Q: How does this 68-residue minibinder sit on its target, a Bacillales protein with a HicB-like antitoxin domain?

Target: MKFENVVYPAFMKRDNEKYGVYFPTLLLDSGWEYSLSSGRTKQEAIEKAKRDLAYLLAGALYDNEELPSNASIPAEFVTEEMELVFIKTSYSDYAEEIEERLPWRHWHIYFNRDDGDFQAVAYKNKHGLWDVKIDYLHTEVEQEKLLRICPTYPLICTVRLRTEAEEAFDSFVRKIVEK

Starting binder: RREKIKLILDLISSIPDPKLQRKAIRFFDVFVASNGGGNLEELLDSDDDDDDFIATQLYRMAAKLANS

Predicted structure:
Amino acid sequence: MKFENVVYPAFMKRDNEKYGVYFPTLLLDSGWEYSLSSGRTKQEAIEKAKRDLAYLLAGALYDNEELPSNASIPAEFVTEEMELVFIKTSYSDYAEEIEERLPWRHWHIYFNRDDGDFQAVAYKNKHGLWDVKIDYLHTEVEQEKLLRICPTYPLICTVRLRTEAEEAFDSFVRKIVEK
Amino acid sequence: RREKIKLILDLISSIPDPKLQRKAIRFFDVFVASNGGGNLEELLDSDDDDDDFIATQLYRMAAKLANS
Repeated sequence: MKFENVVYPAFMKRDNEKYGVYFPTLLLDSGWEYSLSSGRTKQEAIEKAKRDLAYLLAGALYDNEELPSNASIPAEFVTEEMELVFIKTSYSDYAEEIEERLPWRHWHIYFNRDDGDFQAVAYKNKHGLWDVKIDYLHTEVEQEKLLRICPTYPLICTVRLRTEAEEAFDSFVRKIVEK
Repeated sequence: RREKIKLILDLISSIPDPKLQRKAIRFFDVFVASNGGGNLEELLDSDDDDDDFIATQLYRMAAKLANS
């Protein structure tokens, strides 16, 4: 993790009893319309935004992505209802929290096989088990065959270990492809 | 709150572009880290108004991406 004293422009907008902090280019060209952080006061919202930004940047690096651009703010985003703020953050300020709280993909696991033709999400439920659910199938398999292979479709299984979740998805894909 | 979080995860699961889905998962991970201390179960049982506000933002994002 290698970001120190990085500064990102953001907008702060009052929404009812909350202040939301929006970052212009975090997800999509228009992804800034979705607040990452909020607080009951401006100071609280800014403090949360420092931490949330650090978490988000760490997540991008975990995924082997470059950090998002912190360049200019599009003029159409400057309105009387939005206050421009600059959020400064560092990995070192949140390193312990990042390593403890942002454990790489352990709350939900995305599985992708055959260049996106088969996708699943494993979600850790309240019992500490992994529910493995098919997300996308690019196949012409008939529904009767699908339900014979997976009677609880789209739920494949509930397993104790992450490796069991991946093995279950691989087994499902294999059965679909073979017959 | 439980129902909203399940809806968010279902919507994220249906995002057709894998790169966009991965970014949406990252936003969800930040939500859990910041508001649940990294423990999703704490968010499922929380009654904090701040958690509801951010969860609504994630829902809107996930819905938009799932329909794109």

A: The binder's second helix lies against target Asp52, Tyr55 and Leu56, and its Arg26 forms salt bridges with target Asp63 and Glu65. Its fourth helix follows the target stretch from Glu33 to Ser38. All structures and outcomes here are computed, and none is measured. Each mutant is compared with the parent sequence, meaning the best design so far.

Q: R60K+L65Y would impair recognition of the target. True?

A: Not true; recognition is predicted to improve, and this becomes the parent sequence. Binder Lys60 rests against target Tyr34 as arginine did, keeping the positive charge. Binder Tyr65 gives up leucine's contact with target Leu28 and only grazes target Leu27 and Asp29. The binder also shifts, and the local contacts don't explain the gain.

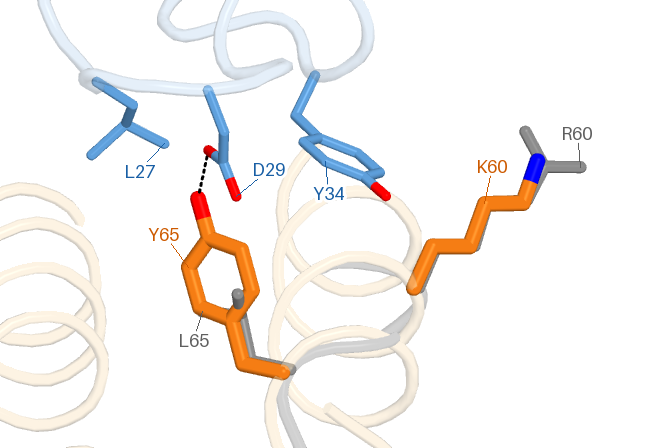
R60K+L65Y near target Leu27, Asp29 and Tyr34, with the old binder overlaid on the new pose, old side chains gray, new ones orange and target residues blue. The close-ups each come from a single predicted structure, whose polar contacts are dashed; a bond that most other predictions lack is treated as absent in the text.

Q: After L20K+N35Y+M61L, does the binder bind more or less avidly?

A: More avidly, by prediction, so these edits join the parent sequence. Binder Leu20 had no stable partner, whereas Lys20 lies against target Leu28 and forms a salt bridge with target Asp29. Lysine's hydrocarbon stem and charged tip plausibly suit that pair. Binder Tyr35 brushes target Ser38 and Lys48, and binder Leu61 keeps methionine's contact with target Tyr34. Elsewhere, binder Val32, Asn39 and Leu40 pick up target Pro103, Asn125 and Tyr123, respectively. No edit can be credited alone.

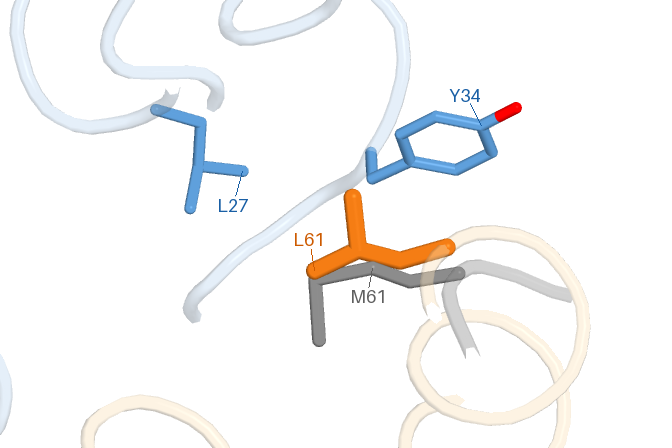
M61L beside target Leu27 and Tyr34.

Q: If the N39D+Q57D+Y59L mutant were made, would it lose grip on the target?

A: Yes, its predicted grip would loosen greatly. Binder Asn39 lay against target Lys124 and Asn125, and aspartate loses that footing. Binder Asp57 retains the hydrogen bond to the backbone of target Ser35, while binder position 59 has no lasting contact either way. The loop edit at 39 is therefore a reasonable suspect, though the pose also moves.

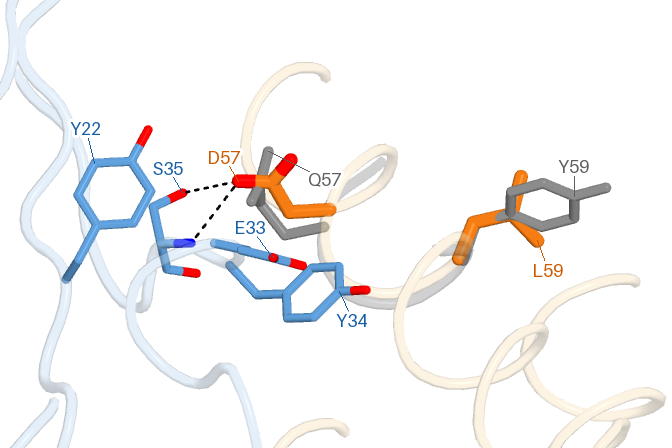
Q57D+Y59L with target Tyr22, Glu33, Tyr34 and Ser35, the old binder overlaid on the new pose.

Q: R26Y+G38W+L40W would impair recognition. True?

A: True, predicted recognition is badly impaired, and the binder cannot be placed reliably. Tyrosine cannot reproduce binder Arg26's salt bridges. Binder Gly38 made a backbone hydrogen bond with target Lys124, and binder Leu40 met target Tyr123, a close approach that bulky tryptophans may obstruct.

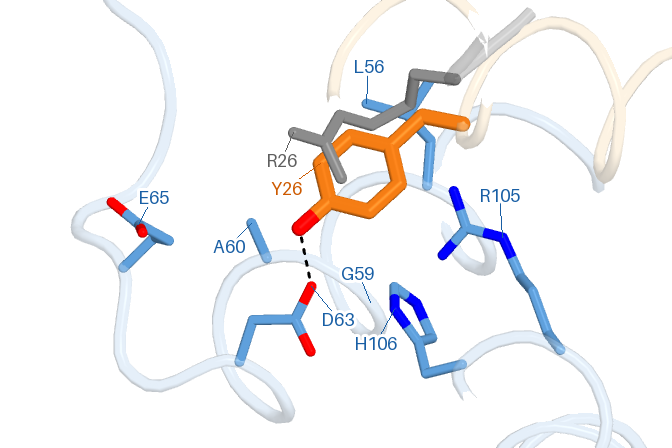
R26Y with target Leu56, Gly59, Ala60, Asp63 and Glu65.

Q: Is binding more or less avid after R1M+K23Q?

A: Less avid, the predictions suggest. Binder position 1 stays out of the interface. Binder Lys23 only skimmed target Leu26 to Leu28, and Gln23 now hydrogen bonds to that loop's backbone. However, binder Val32 loses target Pro103 and Tyr123, and binder Gly38 loses its backbone bond, which may outweigh the local gain.

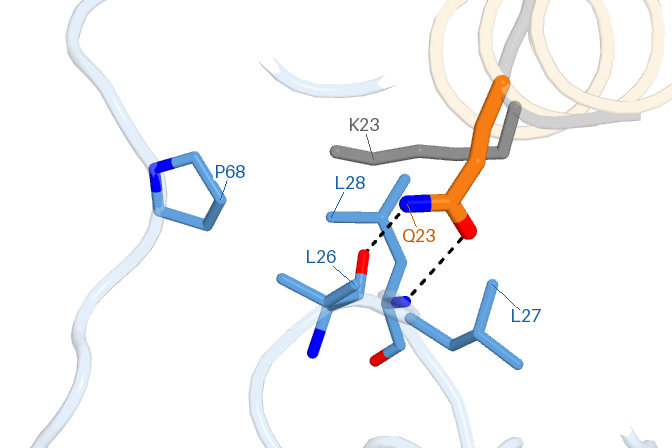
K23Q beside target Leu26, Leu27 and Leu28.

Q: Would a V30W+F53Y mutant lose grip?

A: Yes, its modelled grip would loosen sharply. Binder Val30 nestled against target Asp52, Tyr55 and Leu56. Tryptophan adds target Trp32 and Leu36 and a hydrogen bond to Asp52, but the binder shifts and its Arg26 leaves target Leu56. Binder Tyr53 trades phenylalanine's packing against target Asp15, Ser35 and Ser38 for a bond to the Ser35 backbone. The added bulk may unseat the wider interface.

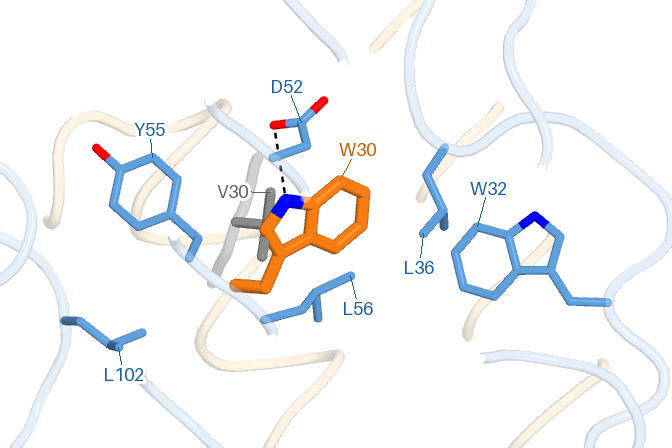
V30W among target Trp32, Leu36, Asp52, Tyr55 and Leu56.

Q: R26A+F27L+Q57E would impair recognition. True?

A: True, and the predicted loss is large. Binder Ala26 lacks both arginine's salt bridges and its packing along target Leu56, Gly59 and Ala60. Binder Leu27 keeps target Leu27 but exchanges target Leu36 for Tyr34 and Leu56, and binder Glu57 loses the bond to target Ser35. Removing the arginine probably contributes, though it is not isolated.

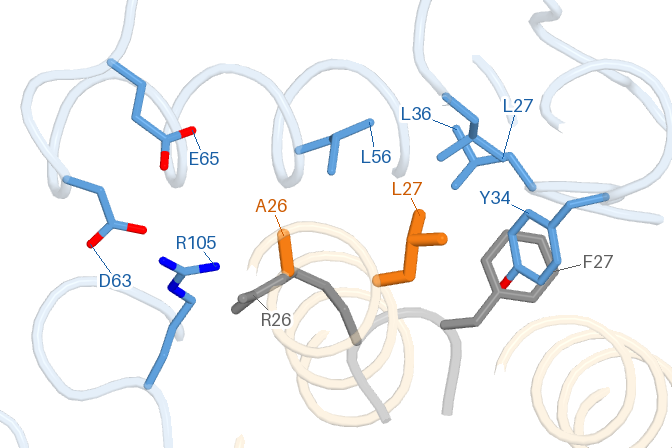
R26A+F27L with target Leu27, Tyr34, Leu56, Asp63 and Glu65.

Q: After L44M+Y65F, does it bind more or less avidly?

A: Far less avidly, as computed. Binder position 44 makes no lasting target contact before or after, and binder position 65, now without its hydroxyl, grazes target Ser30 instead of Leu27 and Leu28. Farther off, binder Ile25 loses target Arg105, and binder Val32 loses its partners. The edited residues' own contacts don't explain so large a drop.

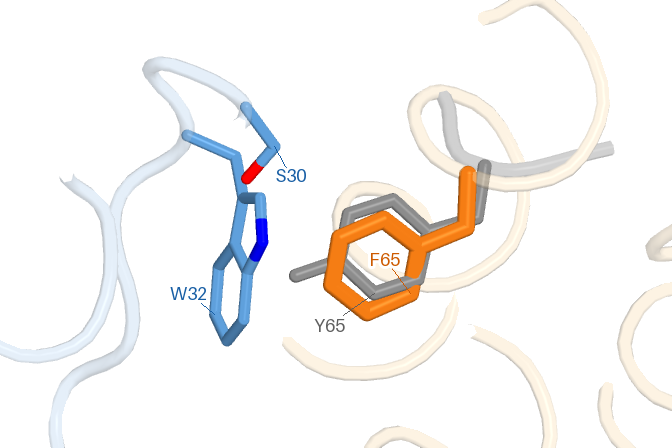
Y65F near target Ser30 and Trp32, the old binder overlaid on the new pose.

Q: If V32L+L61I+K64P were made, would it lose grip?

A: Yes, its grip is expected to loosen greatly. Binder Leu32 leaves target Pro103 and Tyr123 for a faint touch on His108, while binder Ile61 stays on target Tyr34. Binder Pro64 meets target Ser30 but forfeits lysine's salt bridge with target Glu33. Lacking a backbone amide hydrogen, proline may also disturb the fourth helix.

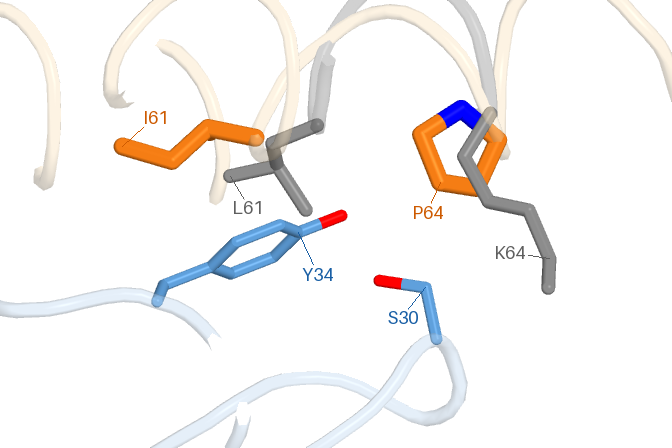
L61I+K64P near target Ser30 and Tyr34, the old binder overlaid on the new pose.

Q: I25Q+Q57D would impair recognition. True?

A: Not true; predicted recognition stays about steady, and the parent sequence is retained. Binder Ile25 leaned on target Arg105 and Trp107, whereas glutamine hydrogen bonds to target His106 and His108, perhaps a fair exchange. Binder Asp57 keeps the backbone bond to target Ser35 and adds one to its side chain. This suggests Q57D is not the main problem in N39D+Q57D+Y59L.

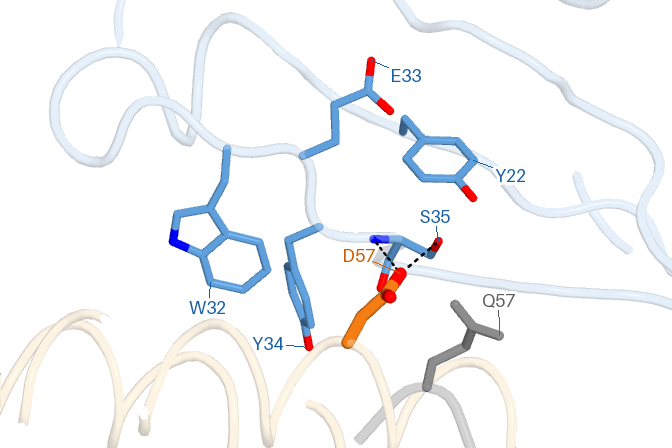
Q57D beside target Glu33, Tyr34 and Ser35.

Q: Is binding more or less avid after V30W+V32E+L61F?

A: Much less avid in the predictions, with no dependable placement. Tryptophan may crowd the site of binder Val30, and binder Glu32 brings a charge where valine met the rings of target Pro103 and Tyr123. Binder Phe61 adds bulk where leucine met target Tyr34. Their effects cannot be separated.

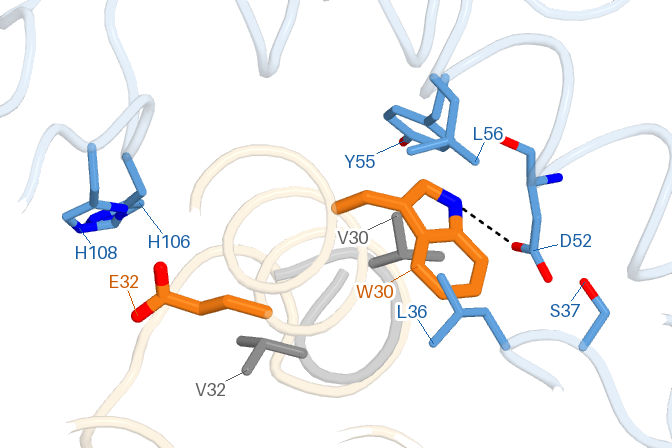
V30W+V32E with target Asp52, Tyr55, Leu56, His106 and His108.

Q: Would N39D+Q57N+K60R lose grip?

A: Yes, its computed grip would be far looser. Binder Asp39 again lets go of target Lys124 and Asn125. Binder Asn57 meets target Tyr34 but loses the Ser35 bond, and binder Arg60 leaves target Tyr34 to brush Glu33. Evidently, an acid placed near a target lysine need not form a salt bridge.

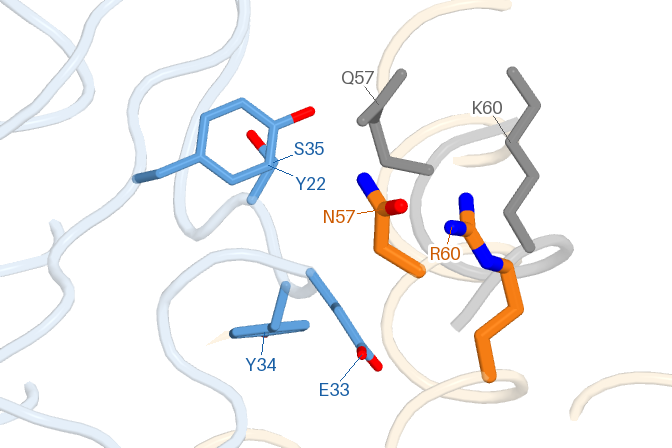
Q57N+K60R near target Tyr22, Glu33, Tyr34 and Ser35.

Q: Q21N+N39K+Y65R would impair recognition. True?

A: True, modelled recognition suffers severely, and no trustworthy arrangement emerges. Binder Gln21 only grazed target Leu137, as binder Tyr65 did target Leu27 and Leu28. Binder Asn39 had the firmer contact, and a lysine there might be repelled by target Lys124 and Lys126.

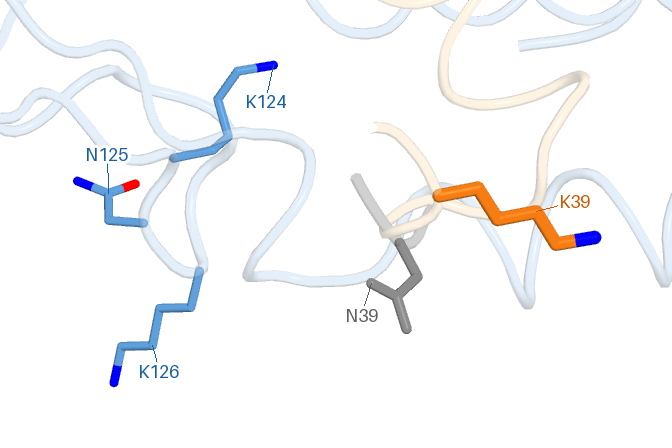
N39K with target Lys124, Asn125 and Lys126.

Q: After K23V+G37W+N39W, does it bind more or less avidly?

A: Less avidly, it seems from the prediction. Binder Val23 settles against target Leu27 and Leu28, which lysine only skimmed, and binder Trp37 makes only glancing contact, as glycine did. Binder Trp39 leaves target Lys124 and Asn125 for Trp104, and the pose changes. The new hydrophobic contacts apparently don't repay what is lost.

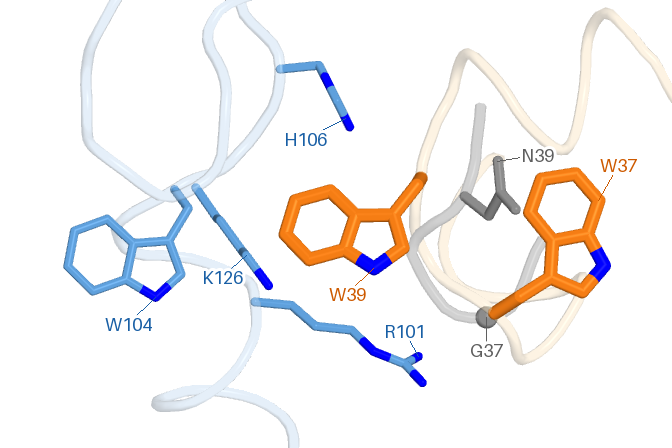
G37W+N39W near target Arg101, Trp104, His106 and Lys126, the old binder overlaid on the new pose.

Q: If D29N+V30A were made, would it lose grip?

A: Yes, its predicted grip would loosen. Binder Asn29 stays against target Pro103 but, being neutral, loses the salt bridge with target Arg105. Binder Ala30 reaches only target Leu56, giving up Asp52 and Tyr55. Taken with the tryptophan mutants, this hints that binder position 30 suits a side chain of valine's size.

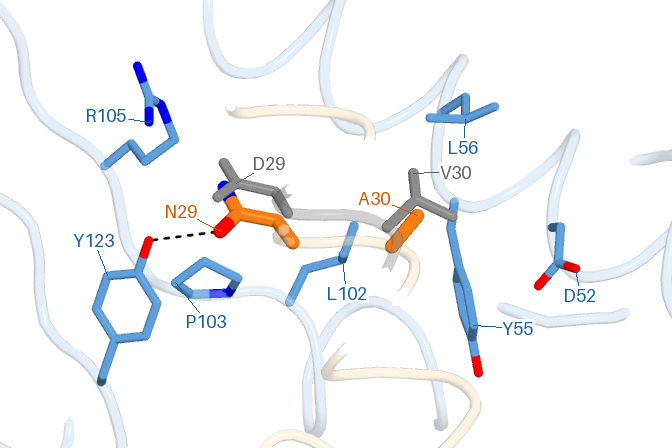
D29N+V30A with target Asp52, Tyr55, Leu56, Pro103 and Arg105.

Q: R26E+F53Y+L61F would impair recognition. True?

A: True, the predicted impairment is severe, and the binder's position is uncertain. Binder Glu26 puts a negative charge where arginine paired with target Asp63 and Glu65, so repulsion is plausible. Binder Tyr53 and Phe61 enlarge side chains that met target Ser35 and Tyr34, respectively, and may share the blame.

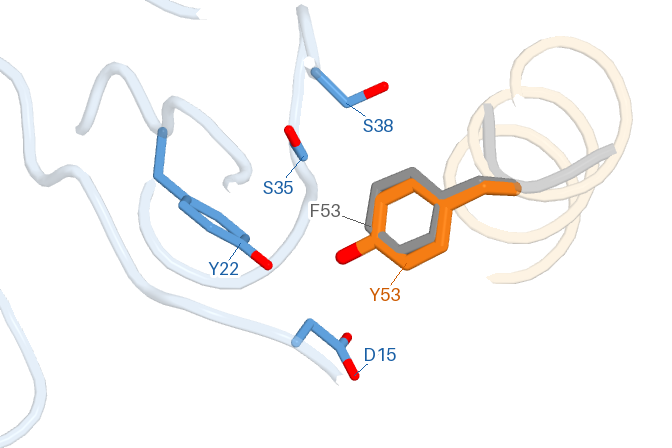
F53Y near target Asp15, Tyr22, Ser35 and Ser38, the mutant overlaid on the earlier design's pose.

Q: Is binding more or less avid after F27M+F28Y+F53L?

A: Far less avid, as modelled. Binder Met27 preserves the contacts with target Leu27 and Leu36, but binder Tyr28 moves from target Tyr123 to Tyr110. Binder Leu53 scarcely reaches target Ser38, whereas phenylalanine's broad ring also covered Asp15 and Ser35. The binder's loop releases target Lys124 too, so several losses probably add up.

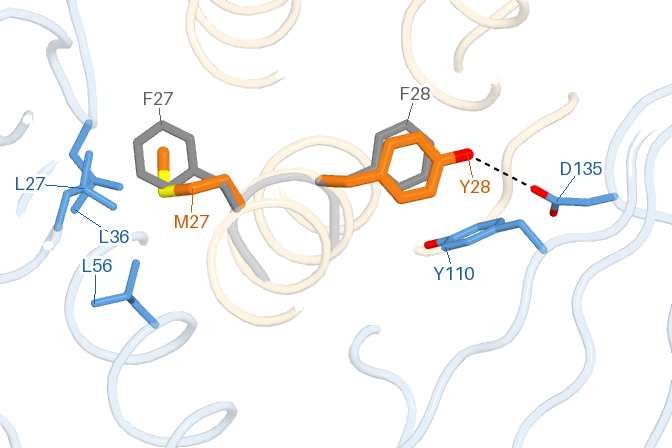
F27M+F28Y with target Leu27, Leu36, Leu56 and Tyr110, the old binder overlaid on the new pose.

Q: Which design comes out best overall?

A: The one carrying R60K+L65Y and L20K+N35Y+M61L, which is predicted to be far better than the start. No other edit is carried forward.

Final binder: RREKIKLILDLISSIPDPKKQRKAIRFFDVFVASYGGGNLEELLDSDDDDDDFIATQLYKLAAKYANS

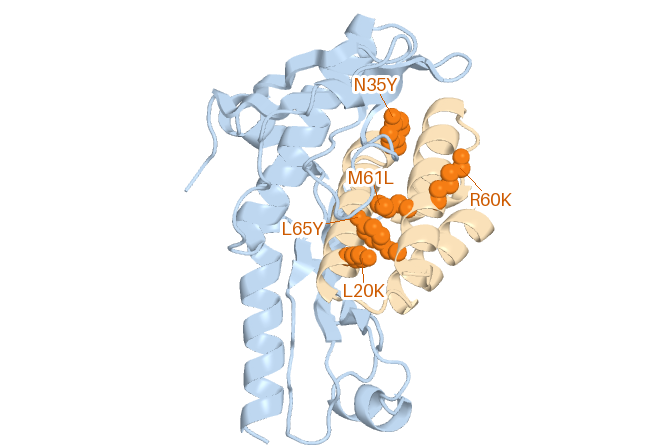
The whole final complex, with the target pale blue, the binder pale orange and side chains that differ from the start as orange spheres.

Q: What does this target want from a binder?

A: On the binder's second helix, the predictions favor matched charges: Arg26 facing target Asp63 and Glu65, Lys20 facing target Asp29, and the binder's own Asp29 facing target Arg105. Alongside these they favor compact hydrophobic residues at binder positions 30 and 32, with phenylalanines at 27 and 28.

They also favor binder Gly38, Asn39 and Leu40 lying close along target Tyr123 to Asn125. On the fourth helix, they prefer Phe53's flat ring, a residue at 57 that can hydrogen bond to the backbone of target Ser35, Lys60 and Leu61 against target Tyr34, and Lys64 paired with target Glu33.

They argue against replacing binder Arg26, adding charge or bulk at 39, enlarging or shrinking Val30, and putting proline in the fourth helix. Because the edits come in groups, these preferences remain inferences. Overall, the predictions favor keeping both helices and the loop engaged over gaining contacts at a single position.